Antibody variants against nucleoside diphosphate kinase

The target was nucleoside diphosphate kinase: MLEKTLLIIKPDGVKRKLIGEIIKRVENKNLNIIEMKMERVTLAKAEAHYEVHKEKPFYKGLIEFITSGPVVLMVVEGENAIEIIRHLAGETSPTKALPGTIRGDFSLDILENVVHTSDSKENADKEIKNFFK

The starting antibody Fv, numbered sequentially along each chain, was: VH: QVQLVQSGAEVKKPGSSVKVSCKASGGTYKNYKFSWVRQAPGQGLEYLGWILLNDGYTKYNEKFKGRVTITADKSTSTAYMELSSLRSEDTAVYYCAREVKIRNLSLYHIEYWGQGTMVTVSS VL: DVVMTQSPLSLPVTLGQPASISCRSSQSVEFDDDDTLLYWFQQRPGQSPRRLIYKVSNRDSGVPDRFSGSGSGTDFTLKISRVEAEDVGVYYCMQRLVSPATFGQGTKLEIK

This is the structural model for those sequences.
């Protein structure tokens, strides 16, 4: 079953010139990048995206960070794309992200963790709508 | 083995700027994260910001945004912190610190500190 | 910013006796079950700070086992089981979950 997922290269990934490296890792998994754009995320889109974290102490930091510069937004499609992209990205926890994953190789901090990936089909559909509609 | 040597003490007038250097010596070259922390007399520690040496990627404490500039010269393994529009409350010892990635973790933490640079702002 | 509040600010202790320093954050510094980004630093007189404890309770290399950290949520404690003369200095807690990283005011430990 083909599925779609959202991959965001966050402002740190863009500024550190990691776009090409991340695209290469995605294409090496034989997944299809079916939409791609670079833009600055608006406050409204950021708040919609991070709504689930609204009560967390790091929420304001998430909003400020994602809106602090251009991001690259990608819709990636393929068999098990959600899980494959999550594995490529690695754990969001700084102590759990393994070497060889995007976050394990490149994360600088909890917020400066290079990428966002969708965690479920339901959230992928919602997130793609938020950024591409 | 790793040593961080900072530039000497400075006395400045209000409204001027100061630029403090921090040179790393010893150890193996890597893309280090350099942090700047200050300590006003009789006060606690206050984080200013950091830079990734090779990338030039920076992050600043919002309190100092617009007044602090952190730069680096990777060819000399030297980080710089410039604070502008100095006020008397900027009188402090300014420390650089090198942060390293814990081998089995994806997190940087402060491992080495410079000796500190006293900056005195007075009329 | 997350405010880190230490108590006491001054701690005179008799050699060989225990010491306890409290640190309270204005909001949780727990990222998840395994990551609470709370640290302790020691600054001996005339020296730069050094890290003692990372992630609440993990002693850094070369830190004597008489130092221990504990706590969760917003309440954290550094304990010294038997104070020695070399322990004189100022102790700071620090959080790194919410940018910017912030330190407590410091607790000055002195020998009576």
């Amino acid at each position: 079953m083909l599925e779609k997922t959202l991959l965001i290269i966050k402002p740190d990934g863009v500024k550190r010139k990691l776009i090409g490296e991340i695209i290469k890792r995605v294409e090496n998994k034989n997944l299809n990048i079916i939409e791609m754009k670079m833009e600055r995320v608006t406050l409204a889109k950021a708040e919609a995206h991070y709504e689930v974290h609204k009560e967390k102490p790091f929420y304001k930091g998430l909003i400020e960070f994602i809106t602090s510069g251009p991001v690259v937004l990608m819709v990636v499609e393929g068999e098990n794309a959600i899980e494959i992209i999550r594995h490529l990205a690695g754990e969001t926890s700084p102590t759990k992200a393994l070497p060889g994953t995007i976050r394990g190789d490149f994360s600088l901090d909890i917020l400066e963790n290079v990428v966002h990936t969708s965690d479920s089909k339901e959230n992928a559909d919602k997130e793609i709508k938020n950024f591409f509609k | 083995q790793v040593q961080l040597v900072q530039s000497g003490a400075e006395v400045k007038k209000p409204g001027s700027s100061v630029k403090v250097s921090c040179k790393a010596s010893g150890g193996t070259y890597k893309n280090y994260k350099f942090s700047w922390v200050r300590q006003a007399p009789g006060q606690g520690l206050e984080y200013l910001g950091w830079i990734l040496l090779n990338d030039g990627y920076t992050k600043y404490n919002e309190k100092f945004k617009g007044r602090v500039t952190i730069t680096a010269d990777k060819s000399t393994s030297t980080a710089y912190m410039e604070l502008s529009s100095l006020r008397s409350e900027d009188t402090a010892v300014y420390y650089c610190a090198r942060e390293v990635k814990i081998r089995n973790l994806s997190l940087y933490h402060i491992e080495y500190w410079g000796q500190g640079t006293m900056v005195t702002v007075s009329s | 910013d997350v405010v880190m509040t230490q108590s006491p600010l001054s701690l005179p202790v008799t050699l060989g006796q225990p010491a306890s320093i409290s640190c309270r954050s204005s909001q949780s510094v727990e990222f998840d079950d395994d990551d609470t980004l709370l640290y302790w630093f020691q600054q001996r007189p005339g020296q730069s700070p050094r890290r003692l404890i990372y992630k609440v309770s993990n002693r850094d290399s070369g830190v004597p086992d008489r130092f221990s950290g504990s706590g969760s949520g917003t309440d954290f404690t550094l304990k010294i089981s038997r104070v020695e003369a070399e322990d004189v200095g100022v102790y700071y807690c620090m959080q790194r979950l919410v940018s910017p990283a912030t330190f407590g005011q410091g607790t000055k430990l002195e020998i009576k």

All structures and binding effects described here were predicted by computer, and none was measured in a laboratory.

1. VH K101Y/VL D35Y reduced predicted binding relative to the starting design, which remained the template. VH Lys101 had hydrogen-bonded to the backbone of target Gly104, and VL Asp35 to target Ser93 and Thr95. Bulky tyrosines may have been unable to reproduce those bonds, but the design could not be placed reliably on the target.

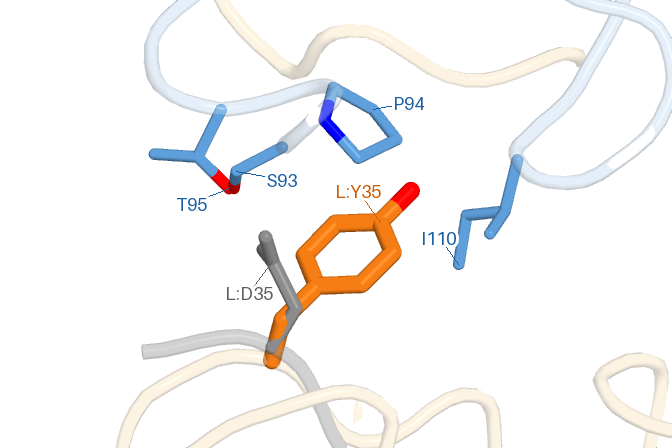
VL D35Y beside target Ser93, Pro94 and Thr95, with the old side chain gray, the new one orange and the target's residues blue. These views use one predicted model apiece and draw its polar contacts as dashes; some don't hold up in repeat predictions, and the text doesn't count them.

2. VH L52I/S106I was predicted to be advantageous and became the template. VH Ile52 lay against target Leu108, as leucine had. VH Ile106 kept serine's backbone hydrogen bond and packing with target Pro94 while also reaching target Ala97 and Ser107. Elsewhere, VH Trp50 gained contact with target Glu112. Fuller packing by the larger, nonpolar VH Ile106 was a plausible explanation, though neither change was tested alone.

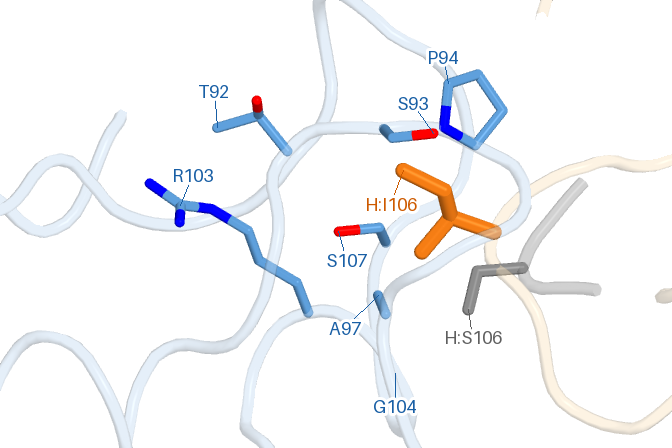
VH S106I among target Pro94, Ala97, Arg103 and Ser107.

3. With VH K59N/VL K55N, predicted binding was reduced, and the template stayed. The salt bridge from VH Lys59 to target Glu112 became a hydrogen bond, and VL Asn55 lost lysine's contact with target Thr95. VH Trp50 also came away from target Leu108 and Glu112. Short, neutral asparagine probably lacked the reach or charge that the lysines supplied.

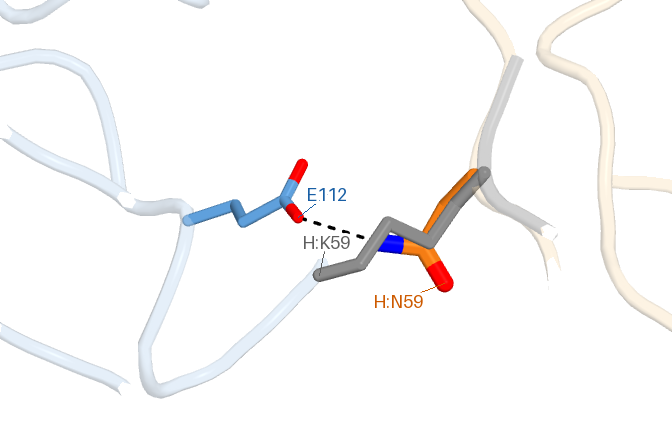
VH K59N opposite target Glu112.

4. VH L105G/Y108F left predicted binding essentially unchanged and was not carried forward. VH Gly105 gave up leucine's packing on target Thr95 and only grazed target Leu98 and Pro99. VH Phe108 lacked tyrosine's steady contact with target Leu108. New contacts, including a hydrogen bond from VH Tyr57 to target Glu112, may have offset the losses.

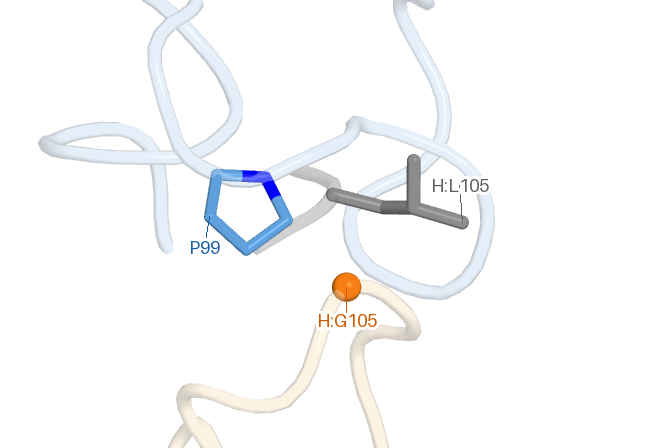
VH L105G near target Pro99, with the old binder overlaid on the new pose.

5. VH D55Y/VL K55L was predicted to be damaging and was dropped. VH Asp55 had formed a salt bridge with target Arg16, which the uncharged tyrosine only brushed. VL Leu55 retained little of lysine's contact with target Thr95. Both replacements offered hydrophobic surface, but apparently found nothing to pack against in return for the interactions they removed.

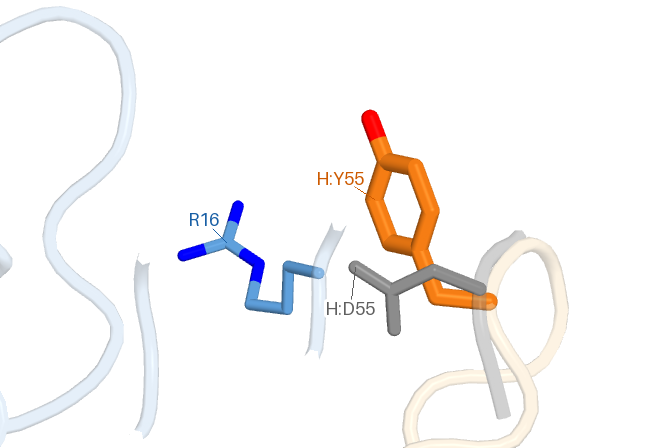
VH D55Y beside target Arg16.

6. VH I102E/I106S greatly reduced predicted binding, so the template stood. No reliable complex emerged. Restoring serine presumably sacrificed the contacts of VH Ile106 with target Ala97 and Ser107. VH Ile102 had made no steady target contact, but a charge there might have disturbed its loop, CDR-H3.

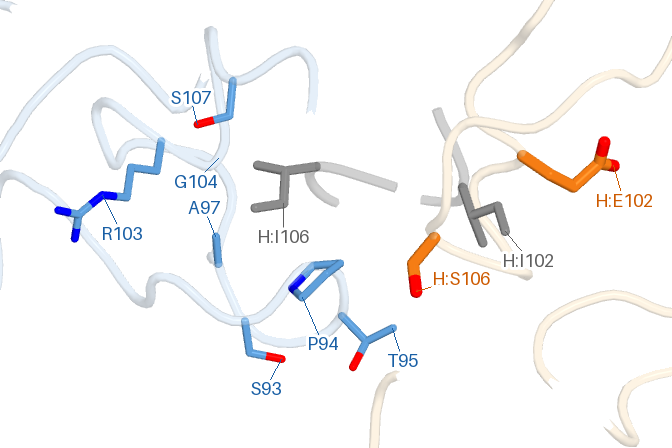
VH I102E/I106S overlaid on the template's pose, near target Pro94, Ala97 and Ser107.

7. VH D55W/L105Y was predicted to be severely damaging and was discarded. The changes removed the charge that paired VH Asp55 with target Arg16, along with the leucine that rested on target Thr95. Two large rings may also have been hard to accommodate, although their positions could not be modelled with confidence.

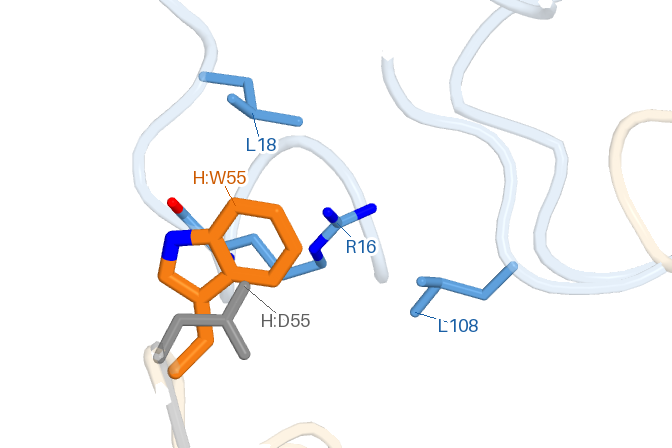
VH D55W overlaid on the template's pose, with target Arg16, Leu18 and Leu108.

8. After VH N104D/VL F31G, predicted binding was sharply reduced, and the template was retained. VH Asn104 had only skimmed target Ala97 and Pro99, whereas VL Phe31 had packed against target Pro94 and Ile110. Glycine has no side chain to cover that nonpolar patch. This was a likely cost, but the binding mode was uncertain and the added negative charge could also have mattered.

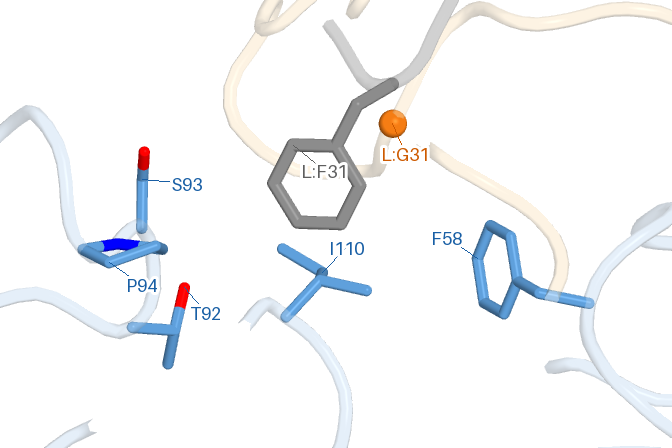
VL F31G with target Phe58, Pro94 and Ile110.

9. VH I52H/Y108F improved predicted binding, and this design became the template. Both positions packed against target Leu108 before and after, so the contacts did not explain the gain. VH Y108F had also appeared in the neutral design 4, which suggested that the histidine or the particular pairing mattered.

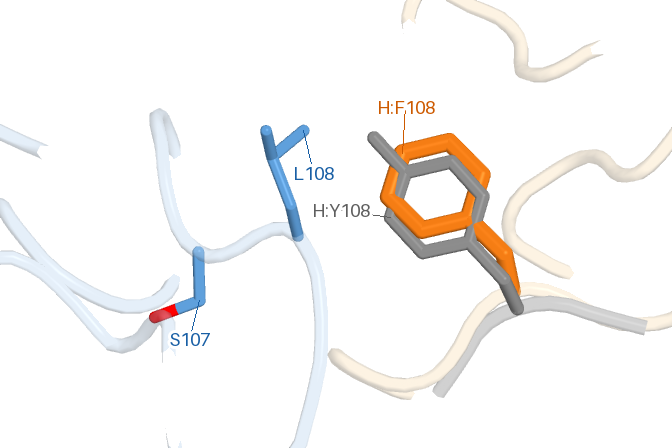
VH Y108F next to target Ser107 and Leu108.

10. VH W50G/VL Q27Y was predicted to be highly damaging and was not kept. VH Trp50 had rested on target Leu108, and VL Gln27 on target Pro57. The design had no dependable pose. Removing the broad tryptophan ring probably left a cavity beside the target leucine, although the tyrosine's effect could not be separated.

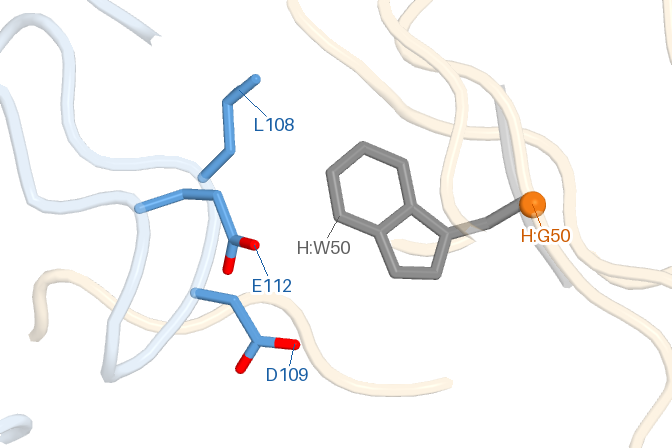
VH W50G overlaid on the template's pose, beside target Leu108, Asp109 and Glu112.

11. VH K59Y/I106Y reduced predicted binding by a wide margin, leaving the template in place. Tyrosine could not replace the salt bridge between VH Lys59 and target Glu112. It may also have been too large for the space that VH Ile106 filled among target Ser93, Pro94, Ala97 and Ser107, though the model was too uncertain to show this.

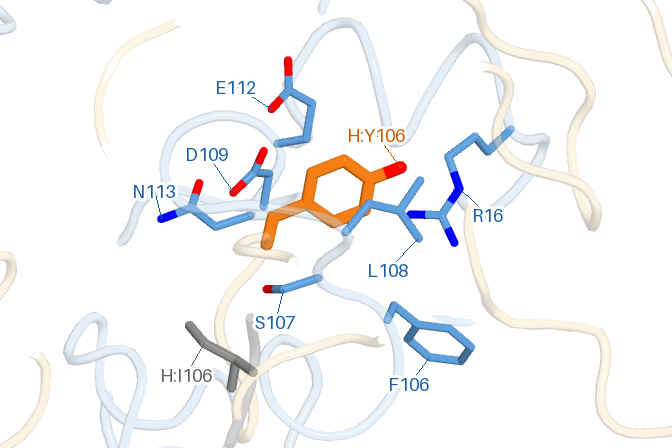
VH I106Y overlaid on the template's pose, with target Phe106, Ser107, Leu108 and Asp109.

12. With VH L105G/VL A101R, predicted binding was greatly improved, and both changes entered the template. VH Gly105 traded leucine's packing on target Thr95 for a backbone-to-backbone hydrogen bond with target Ala97, perhaps because glycine let the loop bend closer. Where alanine had made no steady contact, VL Arg101 formed a salt bridge with target Asp109, and VL Arg96 gained one too. The same glycine had not made its backbone bond in the neutral design 4, so any benefit from it seemed to depend on context.

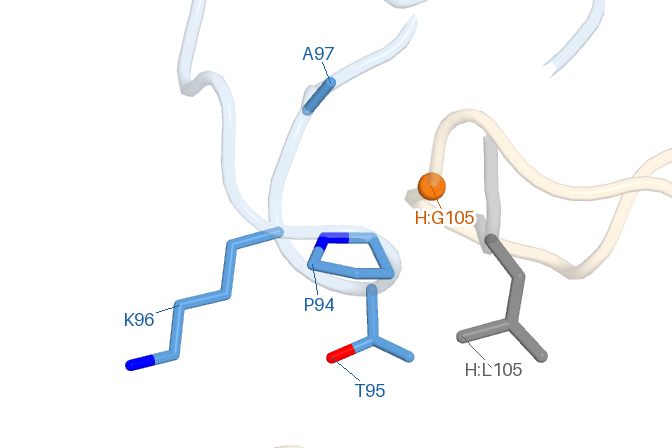
VH L105G alongside target Pro94, Thr95, Lys96 and Ala97.

13. VL D32S/D34E was predicted to be tolerated, without displacing the template. VL Glu34 preserved aspartate's salt bridge with target Lys96, and VL Ser32 lost only a glancing contact with target Ser93. The target's long, flexible lysine could apparently accommodate either length of acidic side chain.

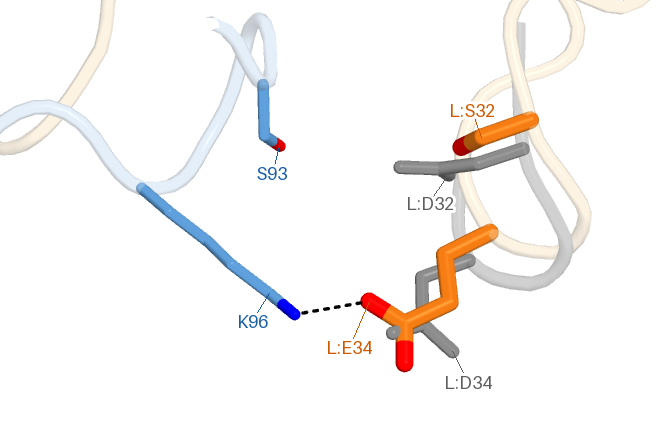
VL D32S/D34E near target Ser93 and Lys96.

14. VH W50F/F108N strongly reduced predicted binding and was set aside. Both original rings had packed on target Leu108, with VH Trp50 also touching target Glu112. Neither replacement held a steady contact, the antibody shifted, and VH Gly105 lost its bond to target Ala97. Together, a smaller ring and a polar amide seemed inadequate to enclose the target leucine.

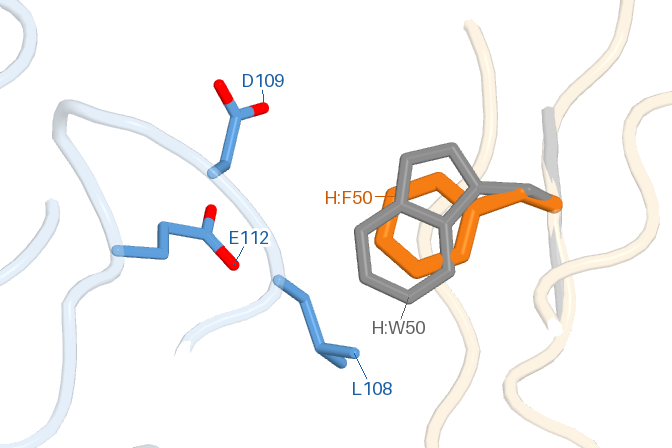
VH W50F with target Leu108, Asp109 and Glu112.

15. VH D55R/I106N was predicted to be very damaging, and the template held. The design gave no trustworthy complex. VH Arg55 replaced the acidic partner of target Arg16 with a like charge, probably causing repulsion. Polar VH Asn106 was also unlikely to match isoleucine's packing against target Pro94, Arg103, Ser107 and Ile110.

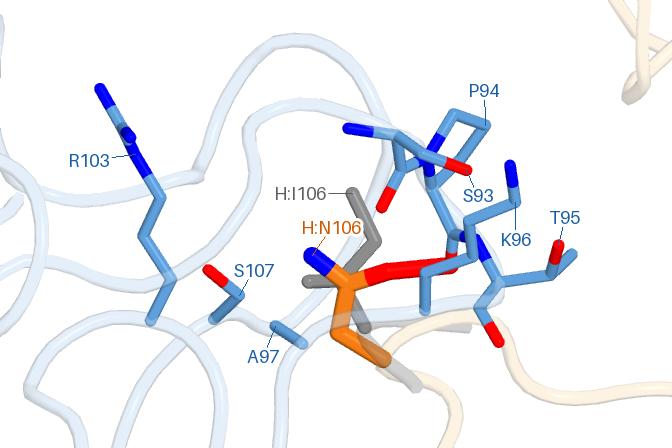
VH I106N among target Pro94, Ala97, Arg103 and Ser107.

16. For VL E30Q/D35N, predicted binding was about unchanged, and the changes were not adopted. VL position 30 made no steady target contact in either form. VL Asn35 still packed on target Pro94 but lost aspartate's hydrogen bonds to target Ser93 and Thr95. Those bonds may have contributed little, or a new contact between VH Lys33 and target Leu108 may have compensated.

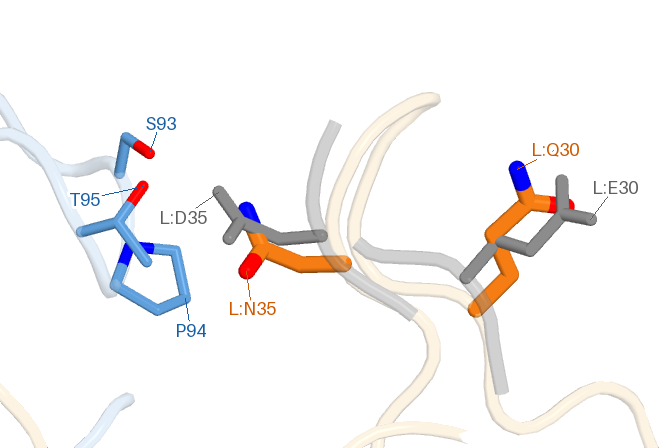
VL E30Q/D35N near target Ser93, Pro94 and Thr95.

17. VH Y57N/G105Y greatly reduced predicted binding and was not retained. VH Tyr57 had spanned target Asp12, Lys15, Arg16, Leu108 and Glu112, of which the smaller asparagine reached only Arg16 and Leu108. VH Tyr105 packed on target Thr95, as leucine once had, but lost glycine's backbone bond to target Ala97. Either loss could have contributed.

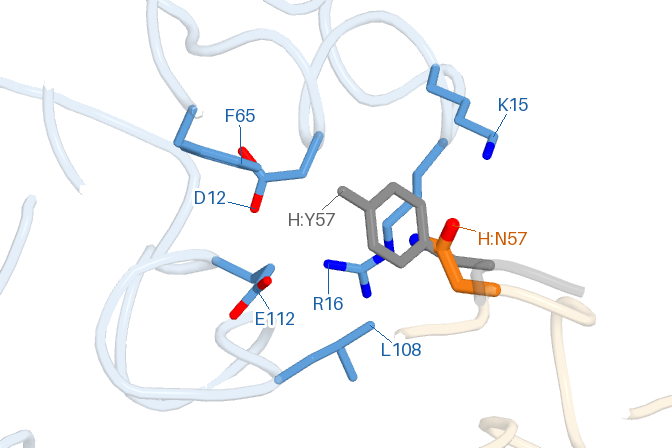
VH Y57N facing target Asp12, Lys15, Arg16, Leu108 and Glu112.

Design 12 was the best overall, with predicted binding greatly improved over the start. It carried VH L52H/L105G/S106I/Y108F and VL A101R, accumulated through designs 2, 9 and 12.

Its sequence was: VH: QVQLVQSGAEVKKPGSSVKVSCKASGGTYKNYKFSWVRQAPGQGLEYLGWIHLNDGYTKYNEKFKGRVTITADKSTSTAYMELSSLRSEDTAVYYCAREVKIRNGILFHIEYWGQGTMVTVSS VL: DVVMTQSPLSLPVTLGQPASISCRSSQSVEFDDDDTLLYWFQQRPGQSPRRLIYKVSNRDSGVPDRFSGSGSGTDFTLKISRVEAEDVGVYYCMQRLVSPRTFGQGTKLEIK

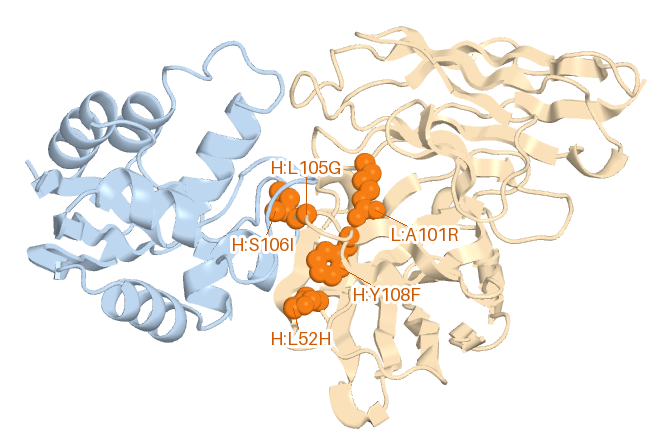
The whole final complex, with the target pale blue, the binder pale orange and the side chains that differ from the start as orange spheres.

Because the changes came in pairs, preferences at single positions remained inferences. The predictions favored a cluster of rings around target Leu108, supplied by VH Trp50, His52, Tyr57 and Phe108. They also favored nonpolar cover for target Pro94 and Ile110, notably from VH Ile106 and VL Phe31. In the final setting, glycine suited VH position 105, where the backbone bonded to target Ala97.

Around these patches, the predictions favored complementary charges: VH Asp55 for target Arg16, VH Lys59 for target Glu112, VL Arg96 and Arg101 for target Asp109, and either acidic residue at VL position 34 for target Lys96. Modest polar changes were tolerated at VL positions 30, 32 and 35. The designs to avoid, by these predictions, were those that shrank the contacting aromatics, removed or reversed the charges facing target Arg16 and Glu112, replaced VH Ile106 with a polar or much larger residue, or put tyrosines in place of the hydrogen-bonding VH Lys101 and VL Asp35.